# Changing an antibody Fv against riboflavin kinase

The target is riboflavin kinase, the enzyme that phosphorylates vitamin B2.

Target sequence: MGGENIVLDGIVTTGSKEGAFFMSLEPYIIAMKEKLGFTPFKGTLNLKVDNQQAQNFISLLQLITIDGFKKGIKKFGEVKCYPCKIKEIPCAIIIPEFTCYGPDIAEVIAEVNLRKTLSLKDGDKITIEK

Starting Fv: VH: QVQLQQPGAEVVKPGASVRLSCKASGYLFRKYILNWVKQRPGQGLEWIGNIDLETGNTNHNEKFKSKATLTADTSSSTAYMQLSSLTSDDSAVYYCARTFKGIYFMFYWGQGTTLTVSS VL: DVQMTQSPASLSVSVGETVTITCRASENIDDDIAWYQQKQGKSPQLLVYAADETAAGVPSRFSGSGSGTQYSLKINSLQSEDFGSYYCQHEGEKYTTFGSGTKLEIK

Folding the sequences together gives this model.
Amino acid sequence: MGGENIVLDGIVTTGSKEGAFFMSLEPYIIAMKEKLGFTPFKGTLNLKVDNQQAQNFISLLQLITIDGFKKGIKKFGEVKCYPCKIKEIPCAIIIPEFTCYGPDIAEVIAEVNLRKTLSLKDGDKITIEK
Amino acid sequence: QVQLQQPGAEVVKPGASVRLSCKASGYLFRKYILNWVKQRPGQGLEWIGNIDLETGNTNHNEKFKSKATLTADTSSSTAYMQLSSLTSDDSAVYYCARTFKGIYFMFYWGQGTTLTVSS
Amino acid sequence: DVQMTQSPASLSVSVGETVTITCRASENIDDDIAWYQQKQGKSPQLLVYAADETAAGVPSRFSGSGSGTQYSLKINSLQSEDFGSYYCQHEGEKYTTFGSGTKLEIK
Repeated sequence: MGGENIVLDGIVTTGSKEGAFFMSLEPYIIAMKEKLGFTPFKGTLNLKVDNQQAQNFISLLQLITIDGFKKGIKKFGEVKCYPCKIKEIPCAIIIPEFTCYGPDIAEVIAEVNLRKTLSLKDGDKITIEK
Repeated sequence: QVQLQQPGAEVVKPGASVRLSCKASGYLFRKYILNWVKQRPGQGLEWIGNIDLETGNTNHNEKFKSKATLTADTSSSTAYMQLSSLTSDDSAVYYCARTFKGIYFMFYWGQGTTLTVSS
Repeated sequence: DVQMTQSPASLSVSVGETVTITCRASENIDDDIAWYQQKQGKSPQLLVYAADETAAGVPSRFSGSGSGTQYSLKINSLQSEDFGSYYCQHEGEKYTTFGSGTKLEIK
């Protein structure tokens, strides 16, 4: 794409057990393998991002939707996935239907543990690429 | 990391009221349900009620309907439970616990506040 | 309101034994039941939800089962860290109830 890198810059922030819990749910795992091409690591990398930069960046990505499902009265929402890369590692930015995050947090999944693989800690800067 | 922060202990006199707090920290504080749970020494867990932090709607265990008042301040990410007309039966540990919207088990728990009602 | 009748109230068992704790609901709850472990002085922690779904990070020796009004939590090959109290919970949309609890003690 032309002479300009289109990227999303972020600052690694505190993760939660929530990401690990949801990435362990079999219906999501199976659908993500089929639609994204990888089985997600049971956790997410959370990045503090600039709202406008994130919106602009995501608008350039392919949308892949993972269907929601029900278990008893529990409703597990759909997950919008936007494939991307971090240092050539295949990733996706995810936006769950019932996310508790605002637009200034990007939740990222990958097949590997991104924190461990990239030796990341809270406060580190990282860049997401198309 | 998400934490539900509660004061460790409160000591109050019979007949008084107390307001217990549960402050959420981290980036996960929109669109969830907060629950309050009572546990007397050596006893089991007893659900008091919940509050939808988005709407302010509450539900109560009938036993606690007149005892407990549930409120929240979304700007400070803090939920409150006021307990009125305190007696020794109200001496207990009180937990706050969070569910996800659409999911009804309690995934995050505070450390609990030990309330002692004594003369 | 759904009443949850939990049994037994306590068990004295040895490491390596298999334990089963039961909850009976006063009406059909369609697998909307969760199980919690509480170690002394600590907050409860989720073990199982939806009757048979083990939460992330919970050892495979824990399993839930049942349907309708009858549900169980099973602990295979008990470990020393498993001693404590266990509670079932009806996963209700507006209202919820806990079972009375089961205290698991070392023999």

The target's site spans a helical stretch (K17, E18, F21, F22), a hairpin (K71 to F76) and a loop (F98 to G102). Binder residues are marked VH or VL, numbered sequentially along each chain; unmarked residues are the target's. All structures here are modeled, and every binding effect is a prediction, not a measurement.

## VH F100G + F105Q

Problem: Evaluate the predicted effect of VH F100G + F105Q on affinity.

Solution: Predicted affinity decreases sharply, and no reliable pose emerges. In the starting lead, these CDR-H3 rings cover E18, F21, F22 and K74. Glycine has no side chain and glutamine is polar, so together they may leave the target's aromatics poorly covered.

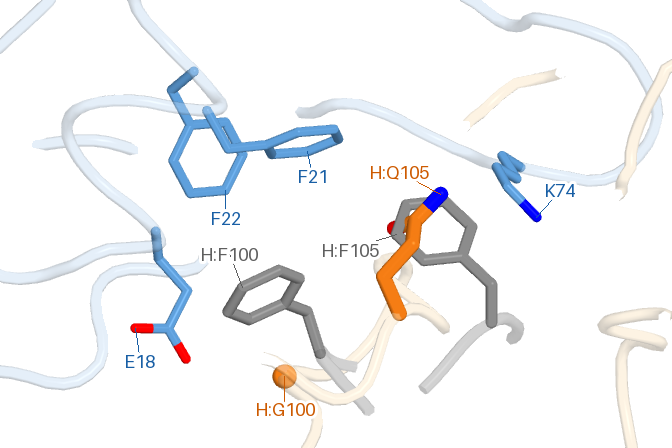
VH F100G + F105Q near E18, F21, F22 and K74, with old side chains gray, new ones orange and target residues blue. The close-ups each come from a single predicted structure, whose polar contacts are dashed; only those that persist from model to model count as bonds in the text.

## VH L28Y + Y104R, VL E53D + E93D

Problem: Are these changes predicted to be deleterious to binding?

Solution: Yes, severely, and the pose becomes uncertain. In the current lead, VH L28 meets Y101, VH Y104 lies against I73 and K74, VL E53 pairs with K71, and VL E93 grazes I73. Arginine may repel K74, and the shorter aspartate may miss K71.

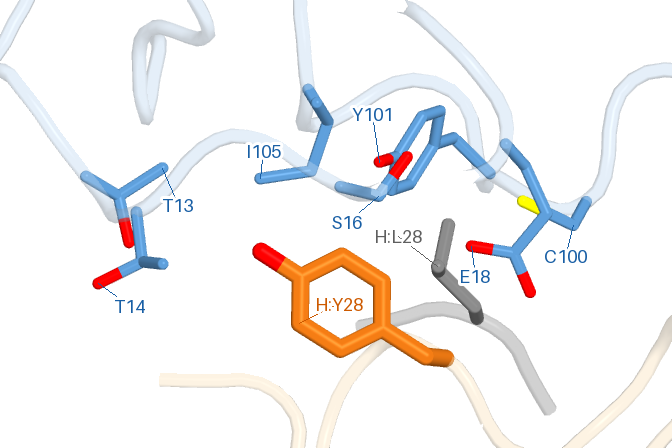
VH L28Y near C100 and Y101.

## VL D32T + Y49N

Problem: Good or bad for modeled binding: VL D32T + Y49N?

Solution: Very bad, with no dependable pose. VL D32, in CDR-L1, pairs with K74 and hydrogen-bonds to the I73 backbone; framework VL Y49 covers F21 and K74. Losing both charge and ring probably undermines this patch.

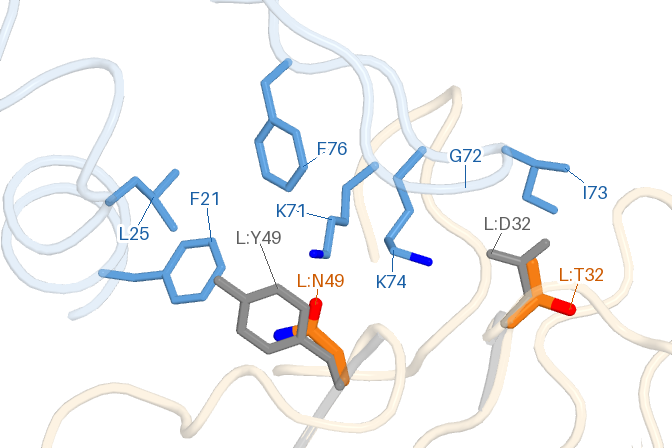
VL D32T + Y49N, overlaid on the earlier pose, near F21, I73 and K74.

## VH I103L + VL D32P

Problem: Evaluate the expected effect of this pair on affinity.

Solution: Expected affinity falls steeply, and the mutant cannot be placed reliably. VH I103 nestles among F22, K74 and F76, where leucine's different branching may fit poorly. Proline also removes VL D32's charge, so blame cannot be assigned.

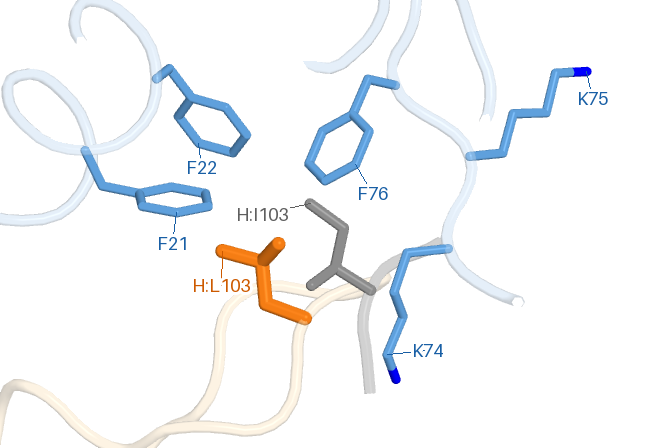
VH I103L near F22, K74 and F76.

## VH Y27W + F100L + F107E, VL G92F

Problem: Is this combination deleterious to predicted binding?

Solution: Yes, strongly; no convincing pose remains. VH F107 normally rests on K17, E18 and F21, where glutamate could repel E18. The other changes alter the shapes facing Y101 (VH Y27), F22 (VH F100) and I73 (VL G92).

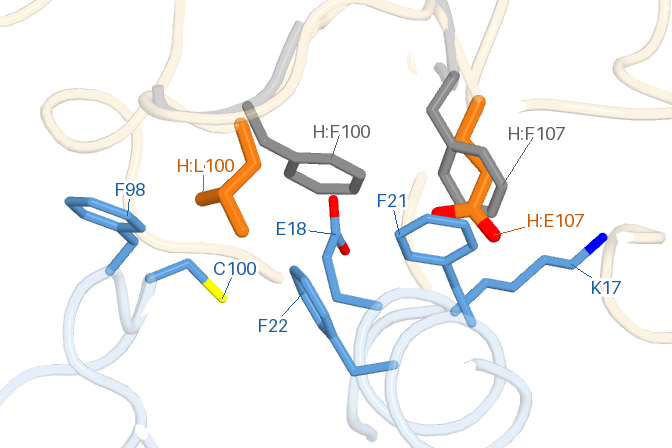
VH F100L + F107E near K17, E18, F21 and F22.

## VH R30T + I103L, VL T54L + E91D

Problem: Good or bad for computed binding: this combination?

Solution: Bad, and the pose is unresolved. VH R30 only brushes the target and VL T54 has no lasting contact. Likelier causes are reshaping VH I103 and shortening VL E91, a salt-bridge partner of K74.

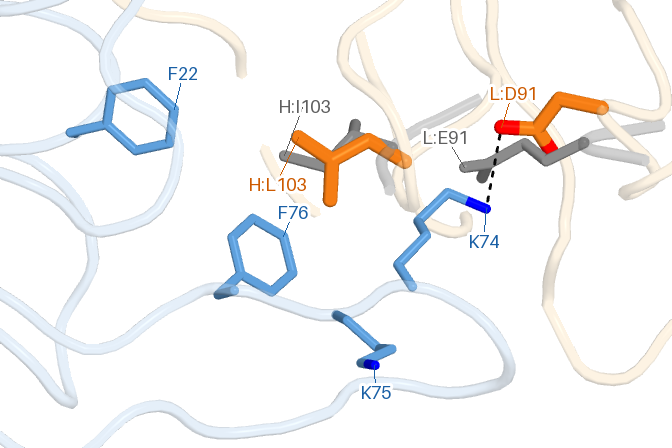
VH I103L + VL E91D near F22, K74 and F76.

## VH R30T + VL K94F

Problem: Evaluate the predicted effect of this pair on affinity.

Solution: No discernible effect is predicted, so the lead stands. VH R30's faint touch on C100 and Y101 disappears, while VL position 94 stays out of contact. Both appear peripheral.

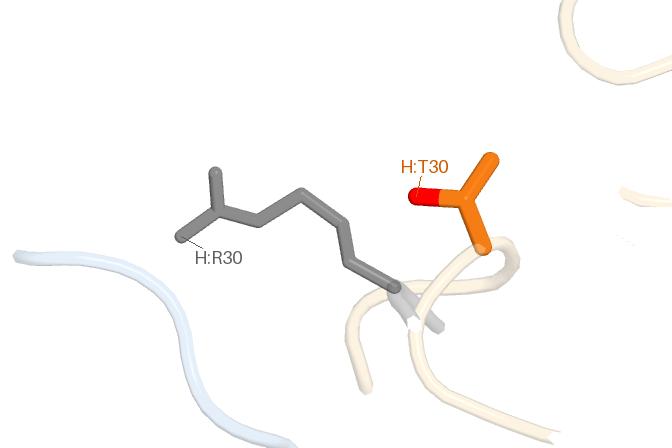
VH R30T, with the old binder overlaid on the new pose and no target residue close enough to draw.

## VH R30K + VL E93Q

Problem: Is this pair expected to be deleterious to binding?

Solution: Yes, deleterious. VH K30 makes no stable contact, and VL Q93 still grazes I73. Elsewhere, VH L28 reaches G102, but backbone hydrogen bonds from VH Y108 to E18 and VL D32 to I73 vanish, as does VL E91's packing on K74. The damage seems indirect.

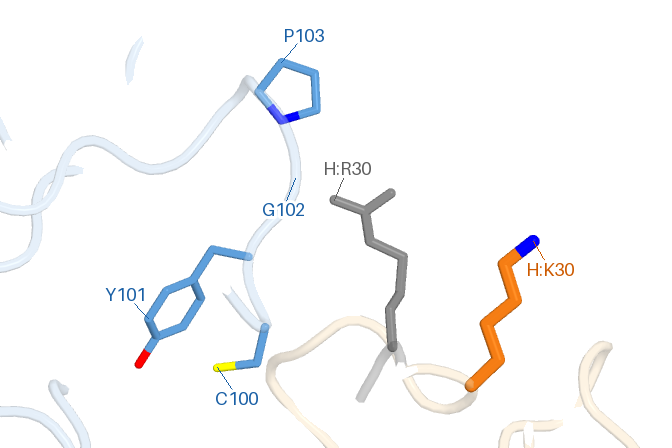
VH R30K near C100, Y101 and G102.

## VH G102D + Y104S

Problem: Good or bad for predicted binding: VH G102D + Y104S?

Solution: Very bad, leaving no trustworthy pose. VH G102 bonds backbone to backbone with K75, and adding a side chain may distort that arrangement. Serine also gives up the ring against I73 and K74.

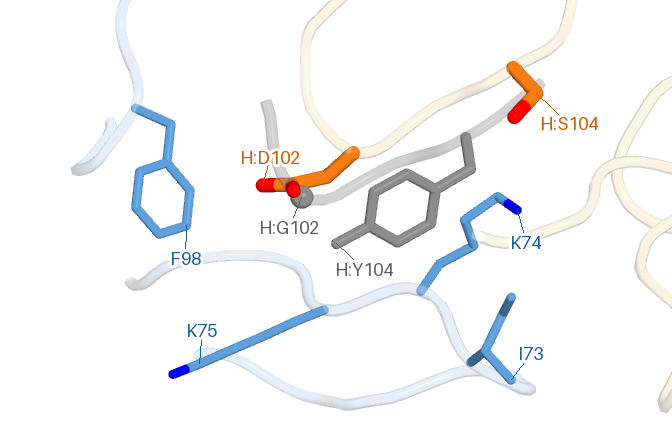
VH G102D + Y104S near I73, K74 and K75.

## VH Y32R + I33T

Problem: Evaluate the modeled effect of this CDR-H1 pair on affinity.

Solution: Modeled affinity increases, and this mutant becomes the current lead. Neither original residue has a persistent contact. VH R32 now forms a salt bridge with E18, hydrogen-bonds to the F98 backbone and packs against C100. Its long, charged side chain plausibly explains the gain, although VH T33, still out of contact, could help indirectly.

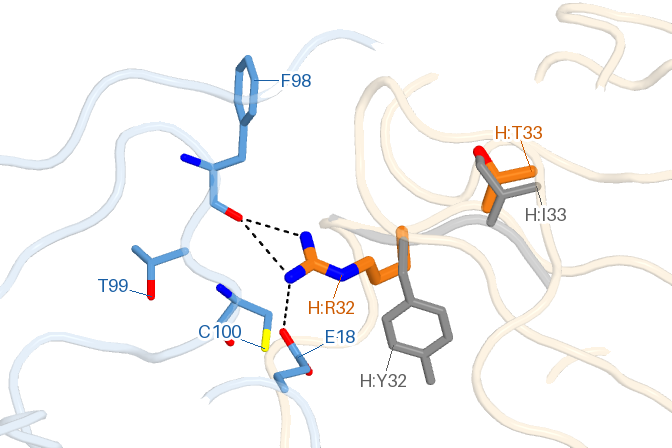
VH Y32R + I33T near E18, F98 and C100.

## VH F100Q + F105L

Problem: Is this pair deleterious to computed binding?

Solution: No; it is advantageous and is carried forward. VH Q100 keeps only the F22 contact, and VH L105 only F21. The pose shifts: VH I103 gains F21 and VL Y49 hydrogen-bonds to S24, while the VH G102 bond to K75 lapses. Unlike glycine and glutamine earlier, this pair may keep enough cover while allowing a better seating.

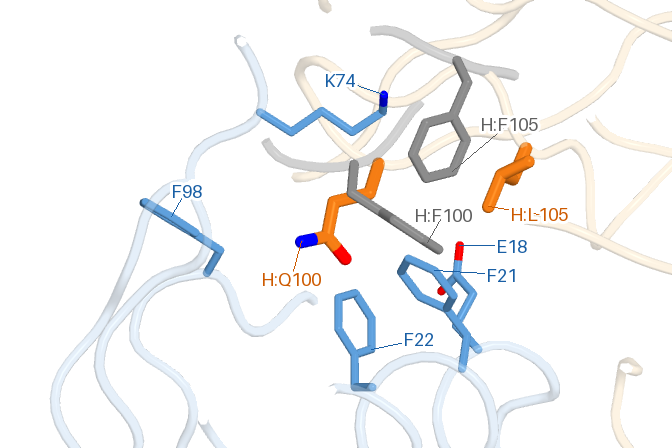
VH F100Q + F105L near E18, F21, F22 and K74.

## VH I103V + F107V + Y108T, VL D32Q

Problem: Good or bad for expected binding: this combination?

Solution: Very bad. In a shifted pose, VH V103 loses F21, VH V107 loses K17 and E18, and VH T108 drops the hydrogen bond to K17's backbone. VL Q32 touches I73 but forfeits the K74 salt bridge. New backbone bonds to K74 and K75 apparently cannot offset the smaller side chains and missing charge.

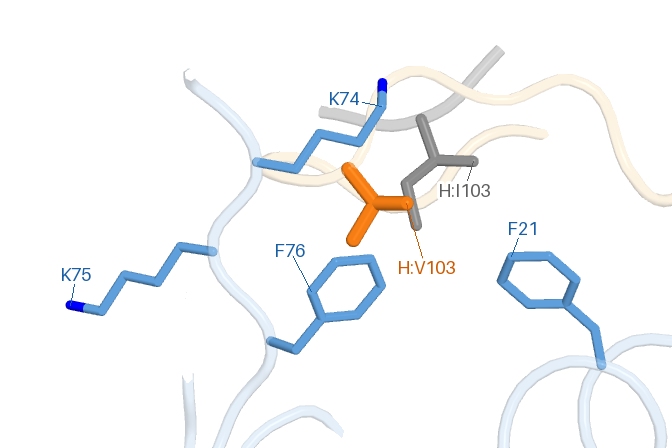
VH I103V near F21, K74, K75 and F76.

## VH L28I + T99D + M106F, VL D31N

Problem: Evaluate the predicted effect of this combination on affinity.

Solution: Predicted affinity increases, giving a new lead. VH I28 retains leucine's contacts with C100 and Y101; the other new residues make no stable contact. VH G102 and I103 gain backbone bonds to K75 and K74, and VH Y104 regains I73. However, the VH R32 and VL D32 salt bridges disappear, as does VH Q100's contact with F22. The changes may reposition CDR-H3, but none can be credited alone.

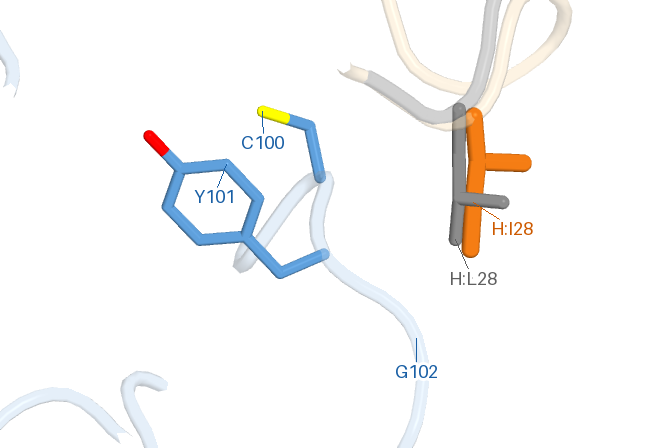
VH L28I near C100, Y101 and G102.

## VL T54V + K94E

Problem: Is this pair predicted to be deleterious to binding?

Solution: No, it is neutral, and the current lead stays. Neither position engages the target before or after, which may explain why even a charge reversal is tolerated.

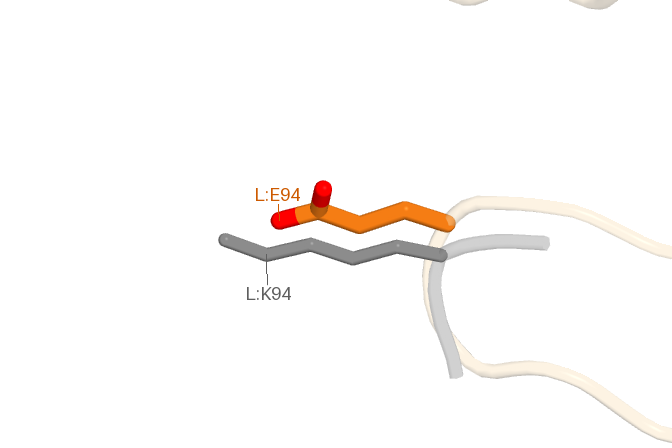
VL K94E, with no target residue close enough to draw.

## What the target wants

The best design carries VH L28I + Y32R + I33T + T99D + F100Q + F105L + M106F and VL D31N. It is predicted to bind far better than the start, with a confidently modeled interface.

Final Fv: VH: QVQLQQPGAEVVKPGASVRLSCKASGYIFRKRTLNWVKQRPGQGLEWIGNIDLETGNTNHNEKFKSKATLTADTSSSTAYMQLSSLTSDDSAVYYCARDQKGIYLFFYWGQGTTLTVSS VL: DVQMTQSPASLSVSVGETVTITCRASENIDNDIAWYQQKQGKSPQLLVYAADETAAGVPSRFSGSGSGTQYSLKINSLQSEDFGSYYCQHEGEKYTTFGSGTKLEIK

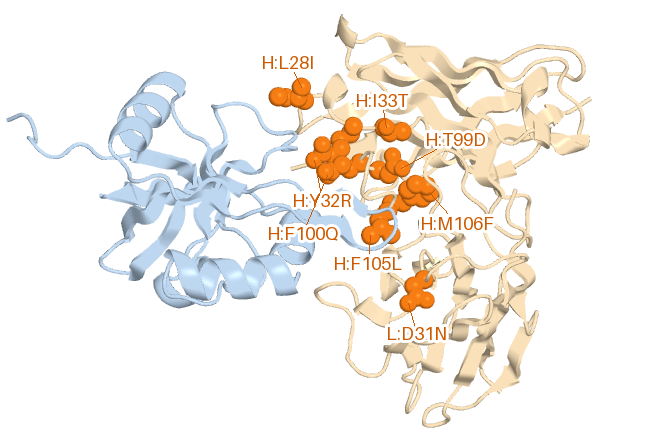
The final complex, target pale blue and binder pale orange, with changed side chains as orange spheres.

The predictions favor nonpolar cover for F21, F22 and F76, supplied by VH I103, L105 and F107 and VL Y49, with the rings of VH Y104 on I73 and VH Y108 on K17. They favor complementary charges: VH R98 for E18, VL E53 for K71 and VL E91 for K74. Backbone hydrogen bonds complete the interface, from VH G102 and I103 to the hairpin and from VH I28 and R32 to the C100 loop.

Though every mutant combines changes, the predictions argue against shrinking VH I103, Y104, F107 or Y108, adding a side chain at VH G102, replacing VL D32, shortening the lysine-pairing glutamates, or bringing like charges together.